A phenylalanine stands in a loop near the N terminus of the target, a PemK/MazF family toxin from a type II toxin-antitoxin system of Comamonadaceae. Across from it lies a minibinder of 91 residues. All structures and effects of substitutions described here are computed, not measured.

The target sequence is: MAIKFQPAPGTILNCDFHGFIVPEIVKTRQVVVLWKHKSNARLVYVVPLSTTAPHDPSLALELAGGPPILRQGQDQATRTWVKCDMVYTVSTERLSMPVNRASRRTASAPININISTPDLMAVRKLVAMALRLV

The starting binder is: GISEEVYAELLENIKDSEKFFMRENPESKDLKKVFKMLKEALQMLKDGDDKDDIRKMLKKIDDAINNGDLEMDVKMALKQLLGMLRVNFNQ

Predicted complex (target, then binder):
Amino acid sequence: MAIKFQPAPGTILNCDFHGFIVPEIVKTRQVVVLWKHKSNARLVYVVPLSTTAPHDPSLALELAGGPPILRQGQDQATRTWVKCDMVYTVSTERLSMPVNRASRRTASAPININISTPDLMAVRKLVAMALRLV
Amino acid sequence: GISEEVYAELLENIKDSEKFFMRENPESKDLKKVFKMLKEALQMLKDGDDKDDIRKMLKKIDDAINNGDLEMDVKMALKQLLGMLRVNFNQ
């Protein structure tokens, strides 16, 4: 269910990239919120998470604790990166809270996960480097 | 305590959210209370206050959000701000 508020920078959300074109992201991925859009409350700047090793590690930030949300087949040793060279501007209608996995006895519930503010600052610096602004 | 740069970032996020939500809910006493408490907790983080005191404040904020007369979307947004404080407290 899409969020109905502009998310805080550093928050991890699901983003539905439906309608984009390969090699853009074209399916749902977890993203980190970089910035709110200043003039449009329904727009947000995001970068994706990936467990695939980046082609250019100098433009990705590895998360020290592994995946923020463990998927099937993952553990804390699974390597995860913020891909800081893949910046998207998206509508909040694409964004939803991550959920814990439902089971026979436990319904899915939204979870709130953030990267640390030092990590957010590192991500923003790498984005600036990827965009050749520094 | 947290650095000046981390403090400034967290404060800007809290203030931006406060401006947005108070414009839409100008008479909400619960919303004013939560934003005041978020700023107090952030100041405690900056000052390097006792960790047990900070934990107690973060719990008070969570309780204030849960018990407040607030729309669910507002509660979720406030929980994101509280989460930002928690992740930086646990660093």
């Amino acid at each position: 269910m899409a969020i109905k508020f502009q998310p805080a920078p550093g928050t991890i959300l699901n983003c539905d990239f439906h309608g984009f074109i390969v090699p853009e992201i074209v399916k749902t991925r977890q993203v980190v919120v970089l910035w709110k859009h200043k003039s449009n409350a329904r727009l947000v700047y995001v970068v994706p998470l990936s467990t695939t090793a980046p082609h250019d590690p100098s433009l990705a930030l590895e998360l020290a604790g592994g995946p923020p949300i463990l998927r099937q087949g993952q553990d804390q040793a699974t390597r995860t990166w913020v891909k800081c060279d893949m910046v998207y501007t998206v509508s909040t209608e694409r964004l939803s809270m991550p959920v814990n996995r439902a089971s026979r006895r436990t319904a899915s519930a939204p979870i709130n996960i953030n990267i640390s503010t030092p990590d957010l600052m590192a991500v923003r610096k790498l984005v600036a480097m990827a965009l050749r602004l520094v | 305590g947290i650095s000046e740069e981390v403090y400034a970032e967290l404060l800007e996020n809290i203030k931006d959210s406060e401006k947005f939500f108070m414009r839409e809910n100008p008479e909400s006493k619960d919303l004013k209370k939560v934003f005041k408490m978020l700023k107090e907790a952030l100041q405690m983080l900056k000052d390097g206050d006792d960790k047990d005191d900070i934990r107690k404040m973060l719990k008070k904020i969570d309780d204030a959000i849960n018990n407040g007369d607030l729309e669910m979307d507002v509660k979720m947004a406030l929980k994101q701000l509280l989460g930002m404080l928690r992740v930086n407290f646990n660093q």

The binder's helix 4 runs from target F5 past the strand bearing N114 and I115 to T117. Its helix 1 meets the target helix carrying T117, P118, M121 and R124. Each mutant is made from the running best, initially the starting binder, and compared with it.

Carrying M to R at position 84, the binder is predicted to attach much more firmly. The methionine in helix 4 only grazes target A8, P9 and N114. Arginine hydrogen-bonds to the target backbone at P9, G10 and I115, and also to N114 and T117. Its long side chain ends in a fan of hydrogen-bond donors, which probably suits the backbone carbonyls here. Helix 1 also trades some contacts with the target helix for others at target W35 and K36. This mutant becomes the running best.

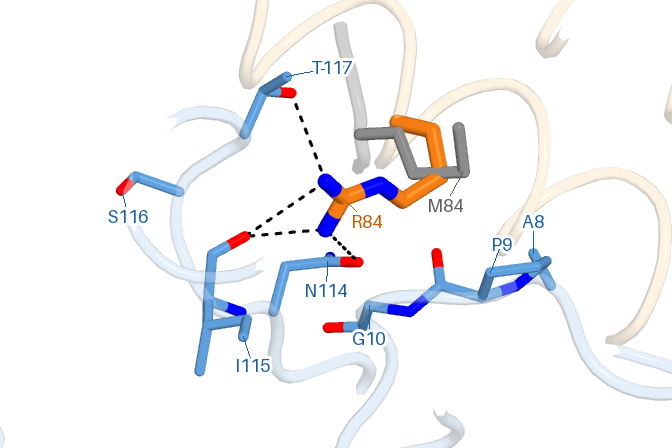
M to R at position 84 beside target P9, G10, N114, I115 and T117, with the old side chain gray, the new one orange and target residues blue. Here and below, any dashes link polar atoms that lie close in one sampled model; only those that persist from model to model count as bonds in the text.

For the mutant with F to L at position 20 and R to A at position 84, predicted binding falls far below the running best. Alanine just brushes target N114 and makes none of the arginine's hydrogen bonds. In helix 1, leucine gives up the phenylalanine's contact with target F5. Either loss may contribute, and both substitutions are discarded.

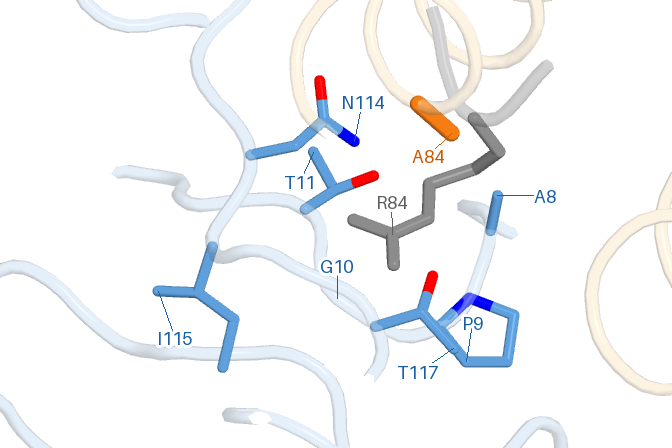
R to A at position 84, with target P9, G10, N114, I115 and T117.

The mutant with L to Q at position 10 and N to D at position 88 engages the target more strongly in the model. The aspartate in helix 4 keeps the asparagine's hydrogen bond to target T117 and adds one to its backbone. T117 lies at the start of a helix, where free backbone NH groups commonly welcome a carboxylate. Q10 in helix 1 merely skims T117, while that helix regains contact with target P118 and M121. Credit cannot be divided, and both substitutions enter the running best.

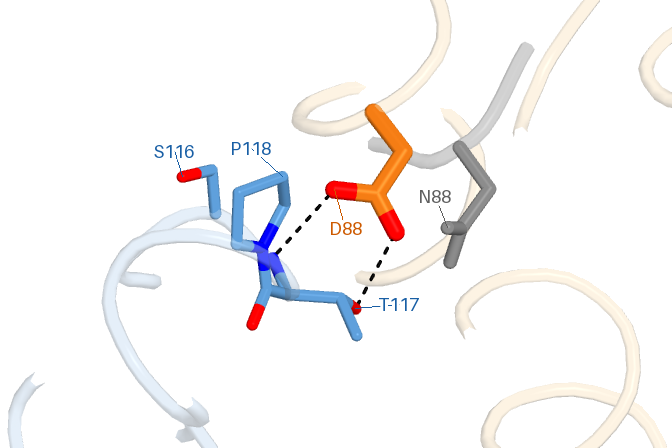
N to D at position 88, with target S116, T117 and P118.

Substituting Q to M at position 80 and R to M at position 84 greatly weakens predicted affinity. Binder M80, in helix 4, still lies against target F5, P7 and T11 and reaches M97, but loses the glutamine's hydrogen bond to the A8 backbone. M84 rests on target G10 and N114 without hydrogen bonding. Nonpolar contact seems a poor exchange for these bonds, and neither substitution is kept.

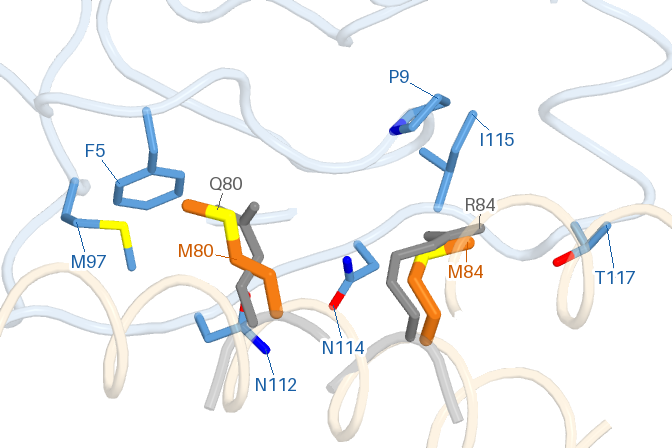
Q to M at position 80 and R to M at position 84, with target F5, P9, M97, N114 and I115.

A to E at position 77 with R to M at position 84 gives a much worse predicted binder. The glutamate in helix 4 stays against target F5 and adds a salt bridge to target K36, but methionine again forfeits the arginine's hydrogen bonds. Any benefit of the salt bridge appears to be outweighed, so the running best stands.

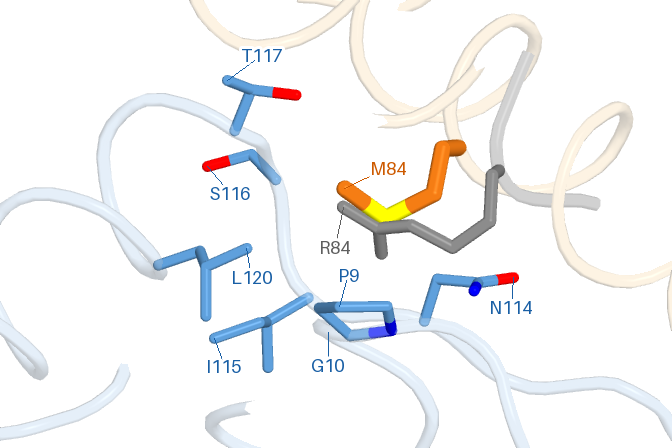
R to M at position 84, with target P9, G10, N114, I115 and T117.

Engineered into the running best, L to W at position 81 and G to L at position 83 sharply loosen modelled binding. Both helix 4 positions start with only faint contact. Tryptophan now presses on target A8 and P9, and leucine on target N112, I113 and N114. However, binder R84 loses its contact with A8 and its hydrogen bond to the G10 backbone. The added bulk may disturb the arginine's seat, and the pair is dropped.

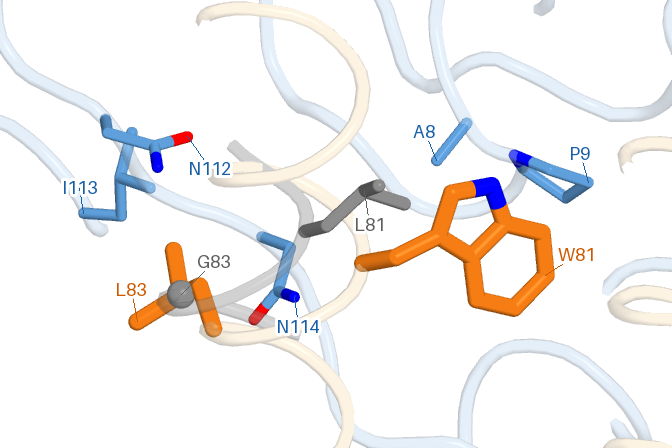
L to W at position 81 and G to L at position 83, with target A8, P9 and N112 to N114.

With G to Q at position 83 and V to Y at position 87, the binder is expected to attach far less firmly. Glutamine reaches target N112, while tyrosine covers the same target N114, I115 and S116 as the valine in helix 4. Binder K79 loses a backbone hydrogen bond with N112, and R84 parts from target A8. Crowding along the target strand is a plausible cause, though neither substitution can be singled out. Both are rejected.

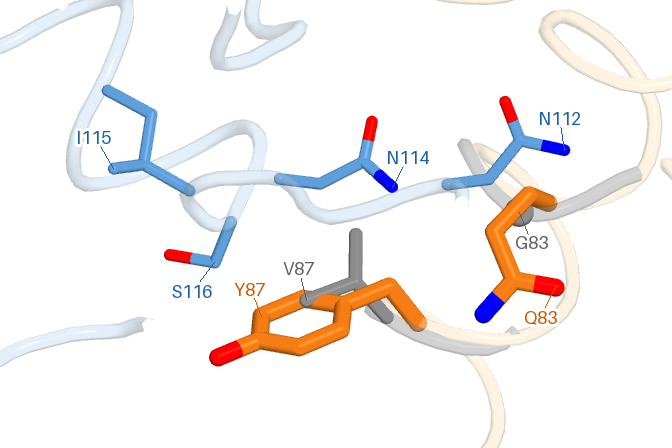
G to Q at position 83 and V to Y at position 87, with target N112 and N114 to S116.

When Q to R at position 80 and R to Q at position 84 are examined, the result is a large predicted loss. The original residues both hydrogen-bond to the target backbone, between them spanning A8 to G10. With the two exchanged, the model cannot place the binder reliably, so no new contacts can be interpreted. The running best is retained.

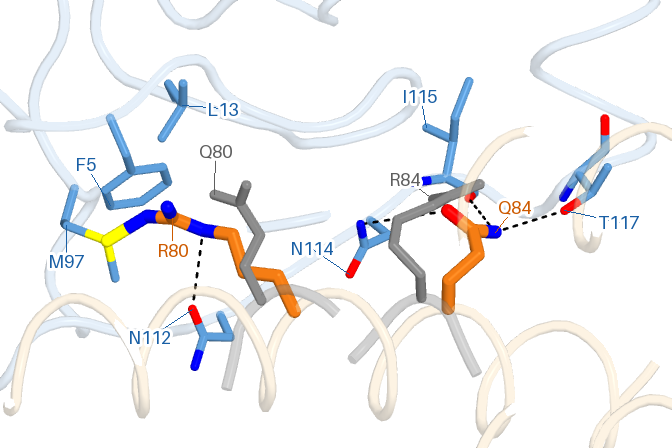
Q to R at position 80 and R to Q at position 84, with target F5, M97, N112, N114 and T117.

The mutant with R to L at position 84 is predicted to engage the target far more weakly. Leucine touches target G10 and N114 but has no side-chain donors to replace the arginine's. Because this substitution comes alone, it shows that replacing the arginine can by itself cause a large loss, and it supports that reading of the earlier pairs. R84 stays.

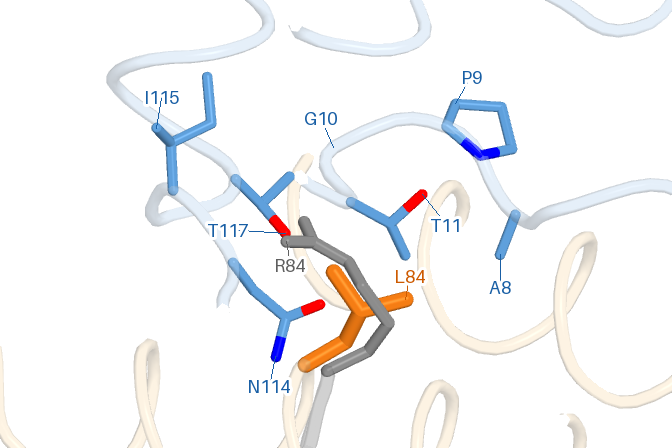
R to L at position 84, with target P9, G10, N114, I115 and T117.

Substituting A to M at position 77 and Q to N at position 80 improves predicted affinity. Methionine, like alanine, contacts target F5, but offers the ring more nonpolar surface. The shorter asparagine leaves target P7, keeps the F5 contact and the hydrogen bond to the A8 backbone, and now hydrogen-bonds to T11. Either change could account for the gain, and both join the running best.

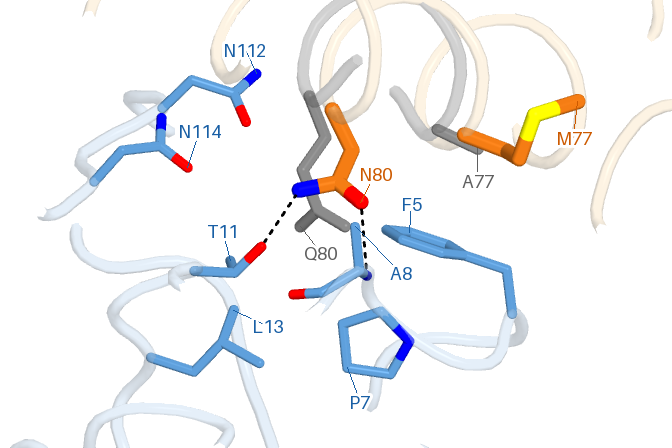
A to M at position 77 and Q to N at position 80, with target F5, P7, A8 and T11.

Q to H at position 10 with D to E at position 88 makes a worse binder in the prediction. Histidine has no lasting contact with the target. Glutamate still hydrogen-bonds to target T117 but no longer to its backbone, perhaps because the extra methylene misplaces the carboxylate. Helix 1 also loses contacts with target T117, P118 and M121. The pair is set aside.

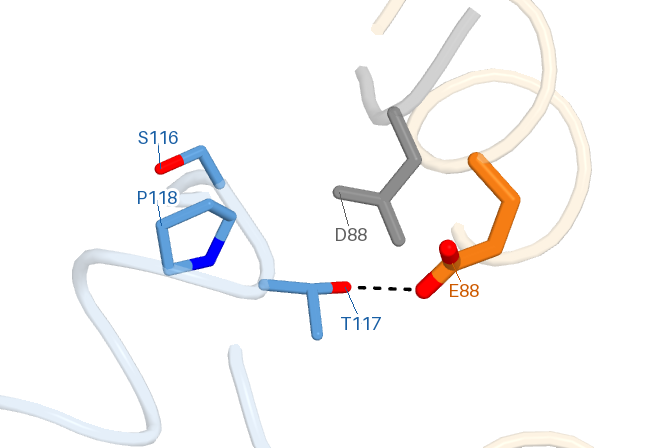
D to E at position 88, with target S116, T117 and P118.

Introduced together, M to A at position 77 and R to N at position 84 greatly loosen computed binding. Alanine still meets target F5. Asparagine hydrogen-bonds only to target N114 and seems too short to bridge to the P9 and G10 backbone, suggesting that position 84 needs reach as well as polarity. The effect of the alanine cannot be separated, and neither substitution is kept.

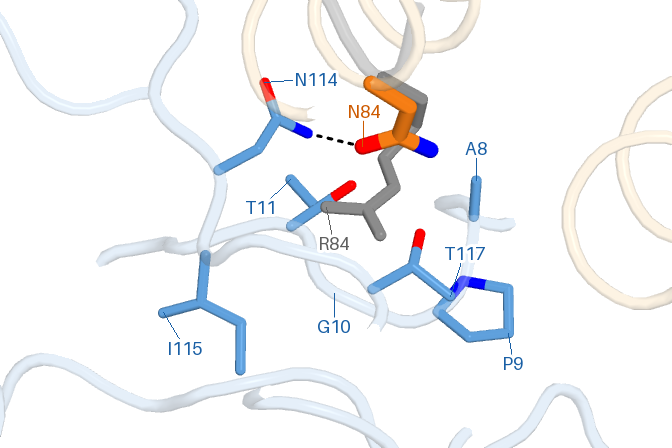
R to N at position 84, with target P9, G10, N114, I115 and T117.

Carrying E to Q at position 9, the binder is predicted to attach about as firmly as the running best. This helix 1 residue stays against target T117, and its salt bridge to target R124 becomes a hydrogen bond. A neutral partner apparently serves as well as a charged one. With no gain, E9 remains.

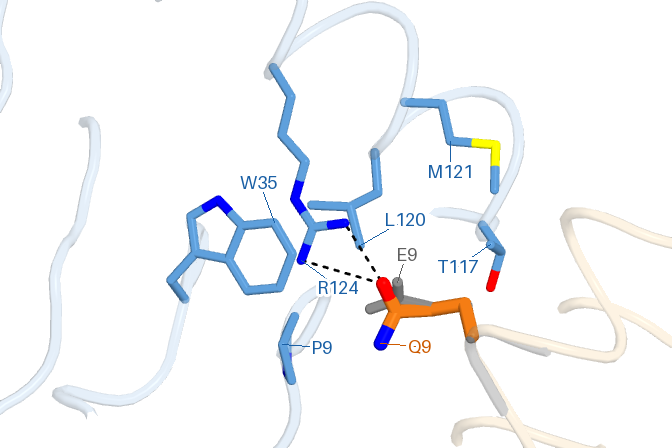
E to Q at position 9, with target T117, M121 and R124.

For L to M at position 81, the computed result is a loss of binding relative to the running best. Both side chains only graze target A8, so the local contacts do not explain it. The salt bridge from binder D16 to target K36 disappears, but the connection is unclear. Leucine is retained.

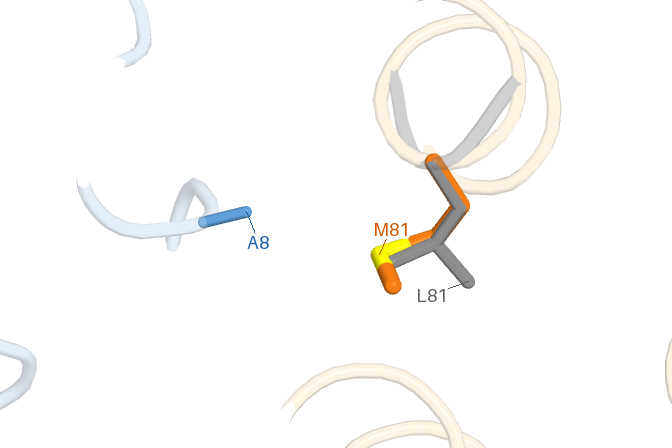
L to M at position 81, with target A8.

The mutant with V to A at position 87 engages the target about as strongly as the running best in the model. Alanine makes only light contact with target N114, I115 and S116, while binder G83 gains a backbone hydrogen bond with N114 and R84 meets target P9. These gains may offset the lost surface, or the valine may contribute little. The running best is unchanged.

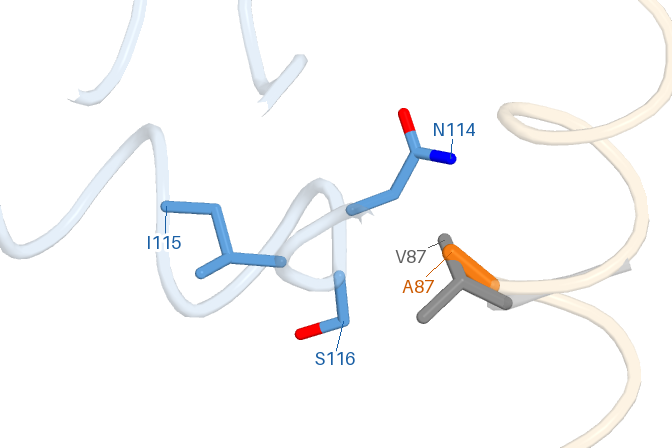
V to A at position 87, with target N114, I115 and S116.

Substituting E to R at position 9 severely weakens predicted affinity. Arginine still touches target T117, but puts positive charge beside target R124 in place of the salt bridge. Binder D16 also loses its salt bridge to target K36. Since neutral glutamine is tolerated, repulsion is a likelier cause than the missing negative charge. The substitution is rejected.

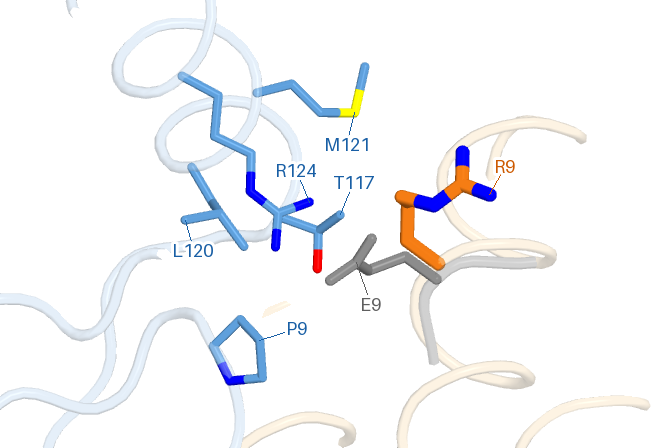
E to R at position 9, with target T117, M121 and R124.

The overall best design carries Q10, M77, N80, R84 and D88. It has a confidently modelled interface and is predicted to bind far better than the starting binder.

Its sequence is: GISEEVYAEQLENIKDSEKFFMRENPESKDLKKVFKMLKEALQMLKDGDDKDDIRKMLKKIDDAINNGDLEMDVKMMLKNLLGRLRVDFNQ

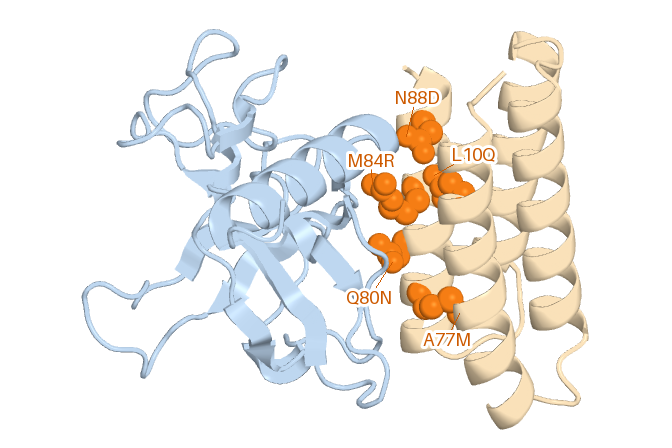
The final complex, with the target pale blue, the binder pale orange and side chains that differ from the start as orange spheres.

Against this target, the predictions favor above all an arginine at binder position 84, hydrogen-bonding to the target backbone at P9, G10 and I115 and to N114 and T117. Every mutant that replaces it fares far worse. They also favor a short carboxylate at position 88 against target T117, a short amide at position 80 for target A8 and T11, and methionine at position 77 beside target F5, although each is supported only as part of a pair of substitutions.

In helix 1, the predictions favor an acidic or neutral polar residue at position 9, facing target R124, and disfavor a positive charge there. Around the arginine, they favor keeping L81 and G83, with valine or alanine at position 87. Added bulk at these positions is best avoided, since the extra contact it can bring comes with weaker predicted binding in the combinations tried.